The target is a bacterial GrdX family protein.

Target sequence: MERVIITNNPRVLSQYEKVIYIDSDMRDVLVKTRSLIHSGSRLVTYPLGASLRVLFSPYRSIVVDVGDGDMDLEHVEIIETSIVKYDQHMNTRNVDVKNASDYAFIDLELLKSALVESGQAVG

Starting nanobody, numbered sequentially along the chain: EVKLVESGGGLVQPGGSLRLSCAASGSISDIYVTGWYRQTPGKQRDLVADISRRGLTNYGDSVKGRFTISRDNTKNTVYLQMNSLKPEDTAVYYCYGTAGYGVKYWGQGTQVTVSS

This is the structural model for those sequences.
């Protein structure tokens, strides 16, 4: 499997080579990730992270091991639940665009941390 | 094929201003970030500024507050307004663009010289 970053964050695109860039909102990052998981790829990081405050961010980066093996049903549940949770939370709320630069920086820093942590993970 | 053409470089006195342009042509539908790096002889390229297709800007620490990057999507052109120029800003300025999968394209470079 090849480890790839699914992101709409331009700062991530500028710093990493193995990127699938989504020139759209955070929901489309989740949808692309869902498509990969249904096709046999595996999640390396959680799609929504730990903090509800990150849900107002316009940016999200998700690390995936791209493959074409059997579908991982646990990861399917995680990504499907993440999309439902995102939609429920954002149904009546707006993305915080005025702090977009700060969110882009935060997303990049969280990604860097997740890549260091996952560097010892073996599939 | 993607082609990036820089213009607007030159010689200017300290405290002066210059405006760089980078025009993109060719297969540009997948270029999502455009900006400038600069390089002095014998050194690695340093980020100056870049801007996403959607307008998110990023600046190197040494140019914050003095340089402003902007884009005109109708002309596929990105501009760098450089104010309060210092001798330390003397370098070759390379336009760059990043496509999906992190593929990078580079222009030929334009010389900026800040000298008395």
């Amino acid at each position: 499997m090849e480890r790839v970053i699914i992101t709409n964050n331009p700062r991530v695109l500028s710093q990493y080579e193995k990127v699938i860039y989504i020139d759209s909102d955070m929901r489309d990052v989740l949808v692309k990730t869902r498509s990969l998981i249904h096709s046999g790829s595996r999640l390396v990081t959680y799609p929504l992270g730990a903090s509800l405050r990150v849900l107002f961010s316009p940016y999200r980066s998700i690390v995936v091991d791209v493959g074409d093996g059997d579908m991982d049903l646990e990861h399917v549940e995680i990504i499907e639940t993440s999309i439902v949770k995102y939609d429920q939370h954002m149904n009546t709320r707006n993305v915080d665009v005025k702090n977009a630069s700060d969110y882009a920086f935060i997303d990049l820093e969280l990604l860097k941390s997740a890549l260091v942590e996952s560097g010892q993970a073996v599939g | 094929e993607v082609k990036l053409v820089e213009s607007g470089g030159g010689l200017v006195q300290p405290g002066g201003s210059l405006r760089l342009s980078c025009a993109a042509s060719g297969s540009i539908s997948d270029i999502y970030v455009t900006g400038w790096y600069r390089q002095t002889p014998g050194k690695q390229r340093d980020l100056v500024a870049d801007i996403s297709r959607r307008g998110l800007t990023n600046y190197g620490d040494s140019v914050k507050g003095r340089f402003t990057i902007s884009r005109d999507n109708t002309k596929n052109t990105v501009y760098l307004q450089m104010n309060s120029l210092k001798p330390e800003d003397t370098a070759v300025y390379y336009c760059y663009g990043t496509a999906g999968y992190g593929v990078k394209y580079w222009g030929q470079g334009t010389q900026v010289t800040v000298s008395s």

Every structure and every effect on binding described here comes from computation, not from experiment.

The first variant carries Y32F in CDR1 with G100R and V103N in CDR3. The binder's Y32 packs on target L13, Y21 and D23, G100 grazes L13, and V103 has no steady contact. The variant is predicted to bind better and becomes the working design. F32 keeps Y21 and D23, while binder V33 picks up L13. R100 packs on target Y21 and hydrogen-bonds to its backbone, which may help by fastening CDR3 to that strand.

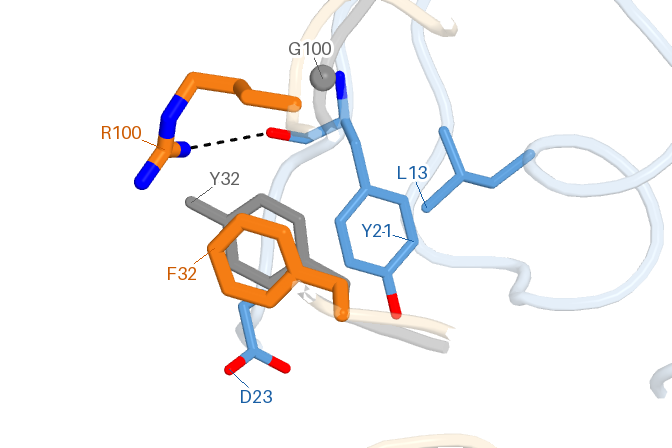
Y32F and G100R near target L13, Y21 and D23, with old side chains gray, new ones orange and target residues blue. Throughout, dashed lines are the polar contacts of just the one model drawn; the description keeps to bonds found in a majority of the models.

Next come L56I and T57A in CDR2, with A99G and K104R in CDR3. L56 packs on target P10 and S101, T57 and A99 brush R11 and L13 respectively, and K104 hydrogen-bonds to the S14 backbone. This variant is predicted to bind worse and is set aside. I56 keeps only P10, R104 loses the hydrogen bond, and binder N58 stops packing on R11. Similar chemistry apparently does not guarantee a similar fit.

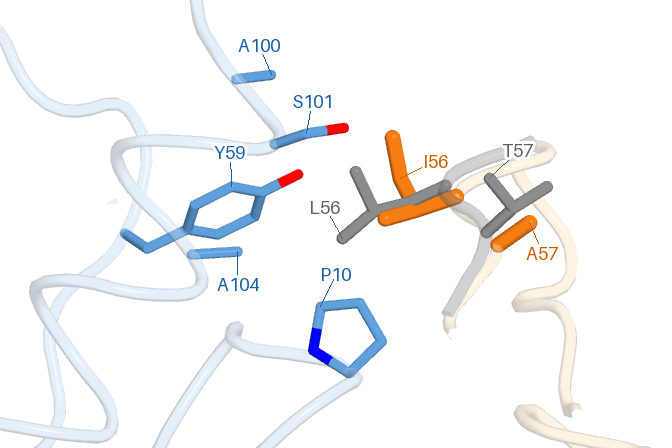
L56I and T57A with target P10, Y59, A100, S101 and A104.

F32Y and R100G restore two starting residues, alongside T98A and A99N. F32 and R100 both lie against target Y21, T98 packs on L13, and A99 skims it. Predicted binding is better, so all four mutations enter the working design. G100 retains a backbone-to-backbone bond with Y21, showing that this pairing needs no arginine. A98 still packs on L13, and a small nonpolar group may suit that leucine, though the contacts do not explain the gain.

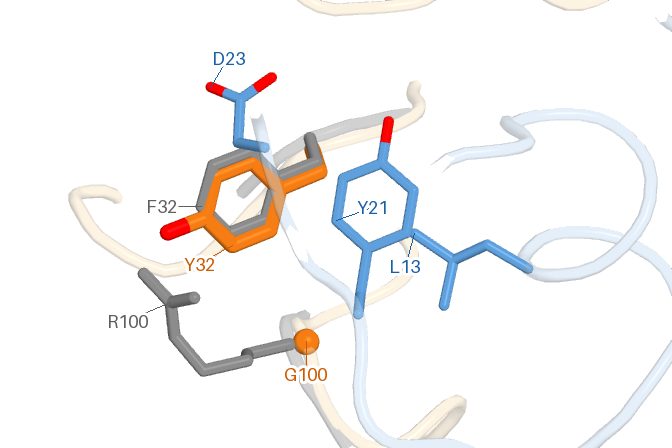
R100G and F32Y beside target L13, Y21 and D23.

S52M, Y96T, Y101V and N103Y are tried together. S52 packs on target P10, Y101 pairs with the V19 backbone, and Y96 and N103 lightly touch S14 and E17 respectively. The variant is predicted to bind far worse and is dropped. The model cannot place it reliably, so crowding of P10 by methionine is only a guess.

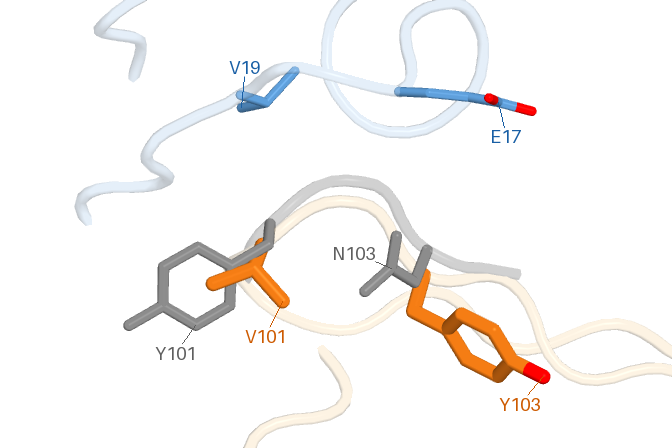
Y101V and N103Y, laid onto the earlier pose, with target E17 and V19.

Another variant combines Y32A, T57Y, N58E and Y101V. Y32 rests on target Y21 and D23, T57 skims R11 and S101, N58 packs on R11, and Y101 bonds to V19. It too is predicted to bind far worse and is discarded. No dependable complex emerges, and the loss of two aromatic rings from the interface is one plausible cause.

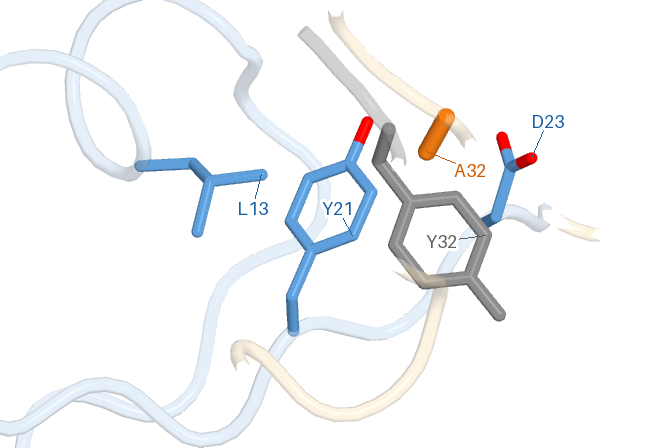
Y32A beside target L13, Y21 and D23.

V33I, S52G, L56I and N58M all fall around one target helix. V33, S52 and L56 share its P10, with V33 also reaching L13 and L56 reaching Y59, A100 and S101, while N58 meets R11. Binding is predicted to be far worse, leaving the working design unchanged. I33 and M58 keep their partners, but G52 loses contact and I56 again holds only P10. Isoleucine branches closer to the backbone and probably cannot span leucine's patch.

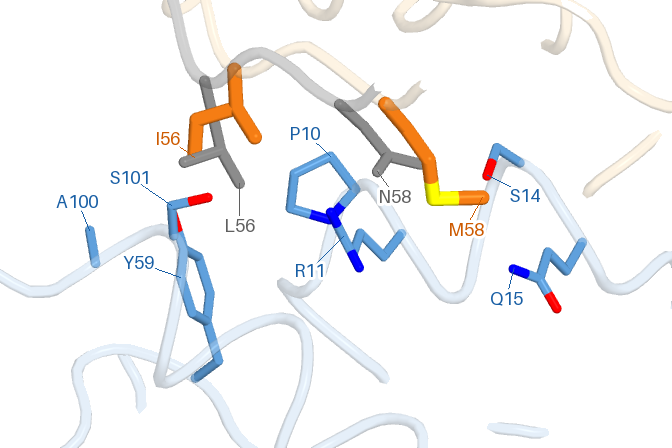
L56I and N58M with target P10, R11, S14, Q15, Y59, A100 and S101.

The next mutations are R53N, L56R, N99Y and K104Y. R53 and N99 only brush target D23 and L13 respectively. L56 covers the patch beside P10, and K104 packs on S14 and bonds to the L13 and Y16 backbones. The variant, predicted to bind far worse, is not kept. Its placement is uncertain, but it puts a charge on a hydrophobic contact and removes an amine well suited to backbone carbonyls.

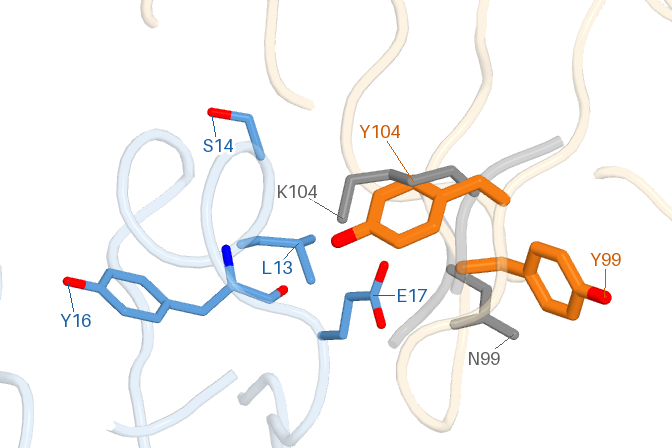
K104Y and N99Y, laid onto the earlier pose, with target L13, S14, Y16 and E17.

Y32Q, S52T, Y101K and G102A follow. Y32 contacts target Y21 and D23, S52 contacts P10, Y101 pairs with V19, and G102 skims L13, Y16, E17 and V19. The prediction is far worse binding, and the variant is rejected. Q32 and T52 keep their partners, but the backbone bonds at 100 and 101 vanish, and L56 loses target P10 and S101. A new salt bridge from K104 to target E17 apparently cannot compensate.

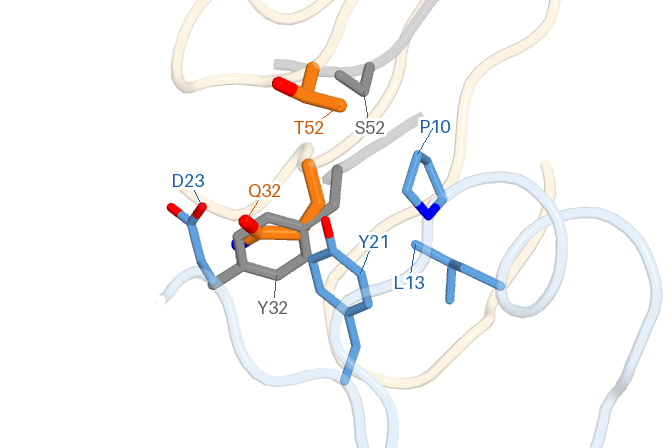
Y32Q and S52T with target P10, L13, Y21 and D23.

Y32L, R54K, N99G and G102S make up the next variant. R54 holds target D23 by a salt bridge and a backbone hydrogen bond, with Y32 packed alongside, while N99 and G102 graze L13. This one is also predicted to bind far worse and is dropped. There is no trustworthy structure to inspect, though lysine may keep the charge without reproducing arginine's hydrogen bonds.

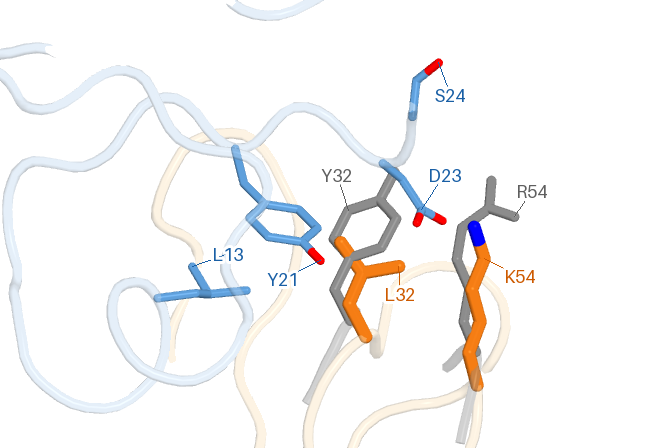
Y32L and R54K with target L13, Y21, D23 and S24.

Y32F and G100R return with Y101L. Y32 packs on target Y21 and D23, while G100 and Y101 pair with the backbones of Y21 and V19. The variant is predicted to bind about equally well, so the working design stays. All these contacts survive, suggesting that neither the hydroxyl at 32 nor the ring at 101 is essential here.

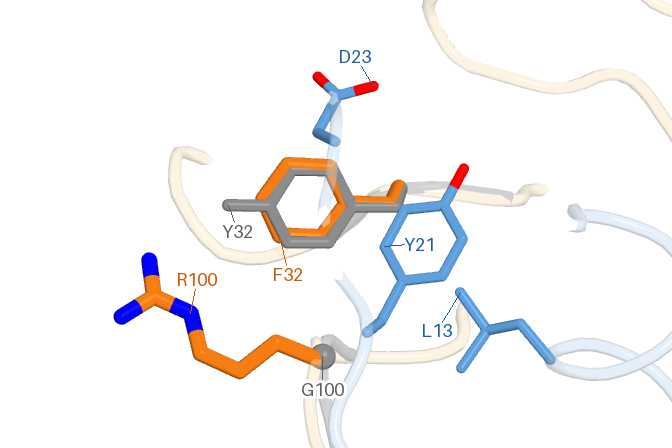
Y32F and G100R against target L13, Y21 and D23.

The same Y32F and G100R, at the positions facing target Y21, now accompany Y96F and N99A. Y96 only brushes target S14, as N99 does L13. This combination is predicted to bind better and becomes the working design. F96 packs on S14, framework L47 gains target Q15, and R100 adds a second bond to the Y21 backbone. Y101 trades its V19 bond for packing on I20. Losing the hydroxyl at 96 may let the helix sit closer, although that mutation is never tested alone.

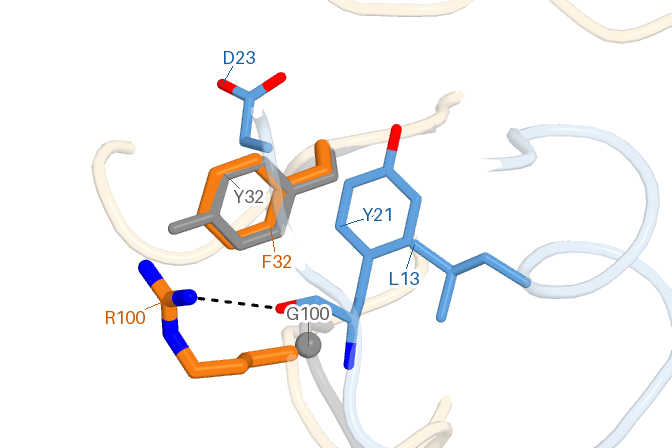
G100R and Y32F near target L13, Y21 and D23.

A98F, R100Y, Y101R and G102P rework CDR3. A98 packs on target L13, R100 bonds to Y21, Y101 packs on I20, and G102 skims the stretch between. Far worse binding is predicted, and the variant is abandoned. With no reliable complex, I can only suspect that phenylalanine crowds L13 or that proline distorts the loop.

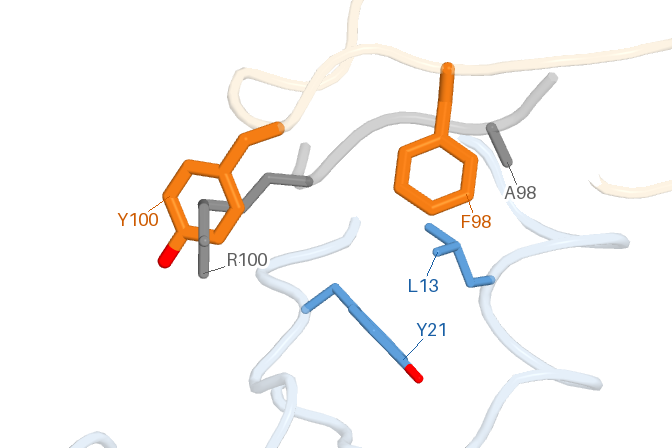
R100Y and A98F, laid onto the earlier pose, with target L13 and Y21.

N58G, A99N and R100G come next. N58 packs on and hydrogen-bonds to target R11, A99 brushes L13, and R100 bonds twice to Y21. Predicted binding is essentially unchanged, and the working design stands. G58 hardly reaches R11, but binder D50 forms a salt bridge to it, perhaps compensating. G100 keeps the Y21 pairing, and Y101 switches back from I20 to V19.

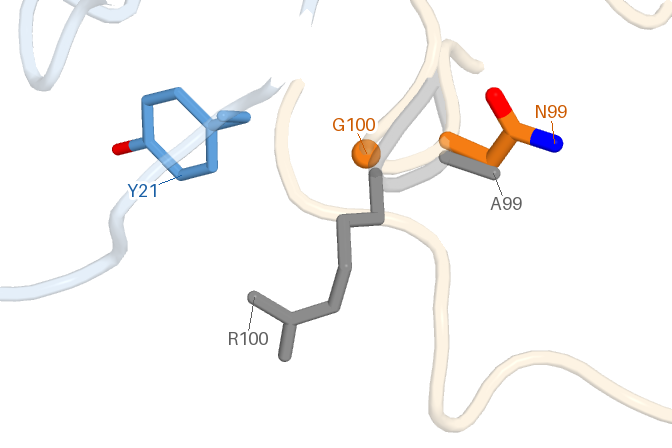
R100G and A99N with target Y21.

F32H, R100Y and G102H alter the ring on target Y21 and D23, the residue paired with Y21, and the glycine skimming L13 to V19. The variant is predicted to bind far worse and is not retained. H32 keeps its partners, but Y100 loses both bonds to Y21 and H102 merely grazes E17. Y101 gains contacts with target E2, V4 and V19, which suggests a shifted loop that fits less well overall.

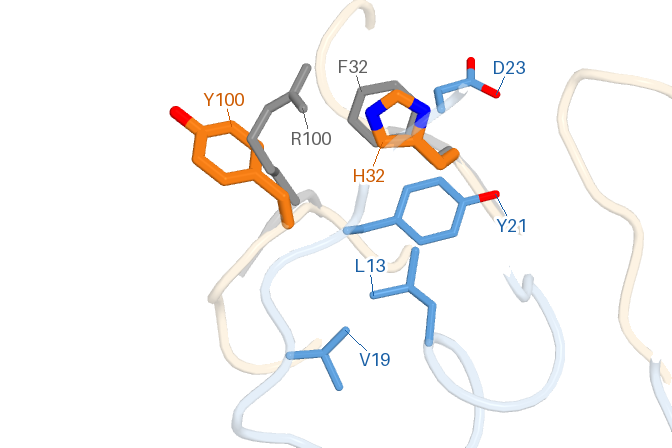
F32H and R100Y with target L13, V19, Y21 and D23.

N58E, R100V, G102K and K104R are then combined. N58, R100 and K104 hydrogen-bond to target R11, Y21, and L13 and Y16 respectively, while G102 lies close to L13 and Y16. Again the variant is predicted to bind far worse and is dropped. Its position is unresolved, but every variant replacing G102 fares badly, hinting that this spot needs glycine's smallness or flexibility.

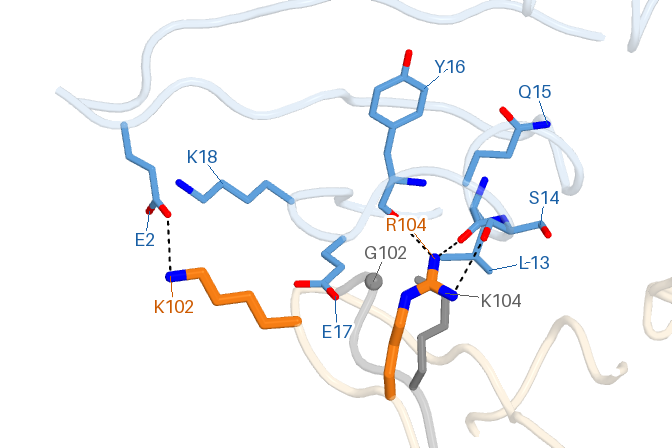
K104R and G102K with target E2 and L13 through K18.

S52Y, R53H, L56I and N103H follow. S52 and L56 both pack on target P10, while R53 and N103 brush D23 and E17 respectively. The model predicts far worse binding, so nothing is carried forward. It finds no convincing arrangement, possibly because tyrosine is too large for serine's place against the proline.

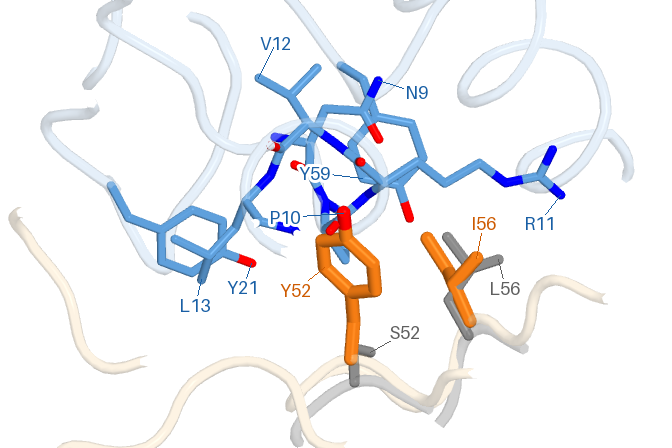
L56I and S52Y, laid onto the earlier pose, with target N9 through S14, Y21 and Y59.

Another set is V33I, N58D, A98L and R100V. V33 and A98 share target L13, N58 holds R11, and R100 pairs with Y21. This variant is predicted to bind far worse and is discarded. No secure placement results, and enlarging two residues around one leucine may overfill the space.

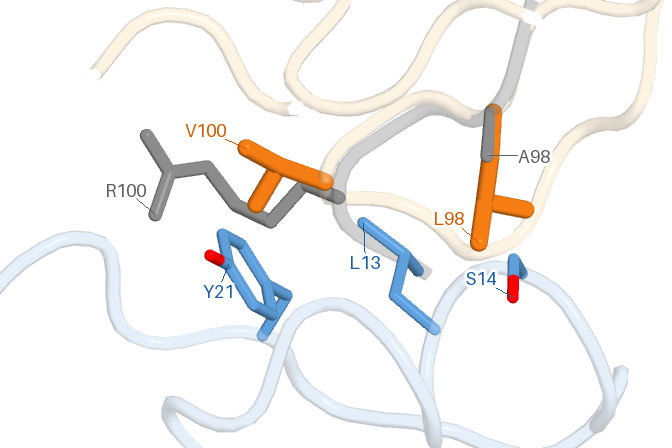
R100V and A98L, laid onto the earlier pose, with target L13, S14 and Y21.

F32S, R53L, R54V and L56F change the three residues touching target D23 and the leucine on P10. Binding is once more predicted to be far worse, and the working design remains. The complex cannot be modelled with confidence, but D23 would lose both its neighboring ring and its charged partner.

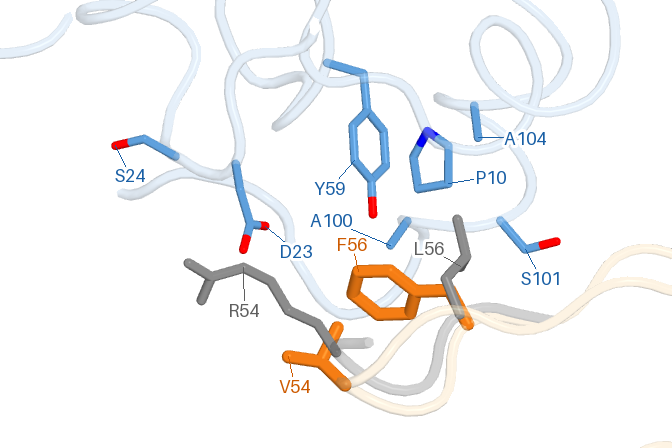
L56F and R54V, laid onto the earlier pose, with target P10, D23, S24, Y59, A100, S101 and A104.

The best design carries Y32F, Y96F, T98A, G100R and V103N. It is predicted to bind far better than the starting nanobody, with a confidently modelled interface.

Final sequence: EVKLVESGGGLVQPGGSLRLSCAASGSISDIFVTGWYRQTPGKQRDLVADISRRGLTNYGDSVKGRFTISRDNTKNTVYLQMNSLKPEDTAVYYCFGAARYGNKYWGQGTQVTVSS

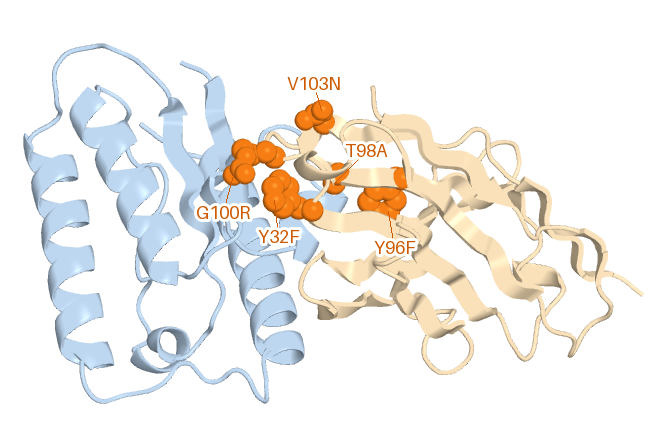
The final complex, with the target pale blue, the binder pale orange and side chains that differ from the start as orange spheres.

The predictions favor a close fit around the target helix from P10 to Q15, although mutations always come in groups and single preferences remain inferences. On the binder, that means small S52 and A98, V33 between target P10 and L13, and L56 spanning target P10, Y59, A100 and S101. F96 packs on target S14, framework Y37 and D50 hydrogen-bond to it, and K104 bonds to the nearby backbone.

Toward target Y21 and D23, the predictions favor phenylalanine or tyrosine at binder position 32, R54 for the salt bridge, and arginine or glycine at 100 for backbone pairing. Positions 58, 99 and 101 tolerate some change. They disfavor variants that put bulk at 52 or 98, replace L56 or G102, or break the pairing with Y21, even when new contacts appear elsewhere.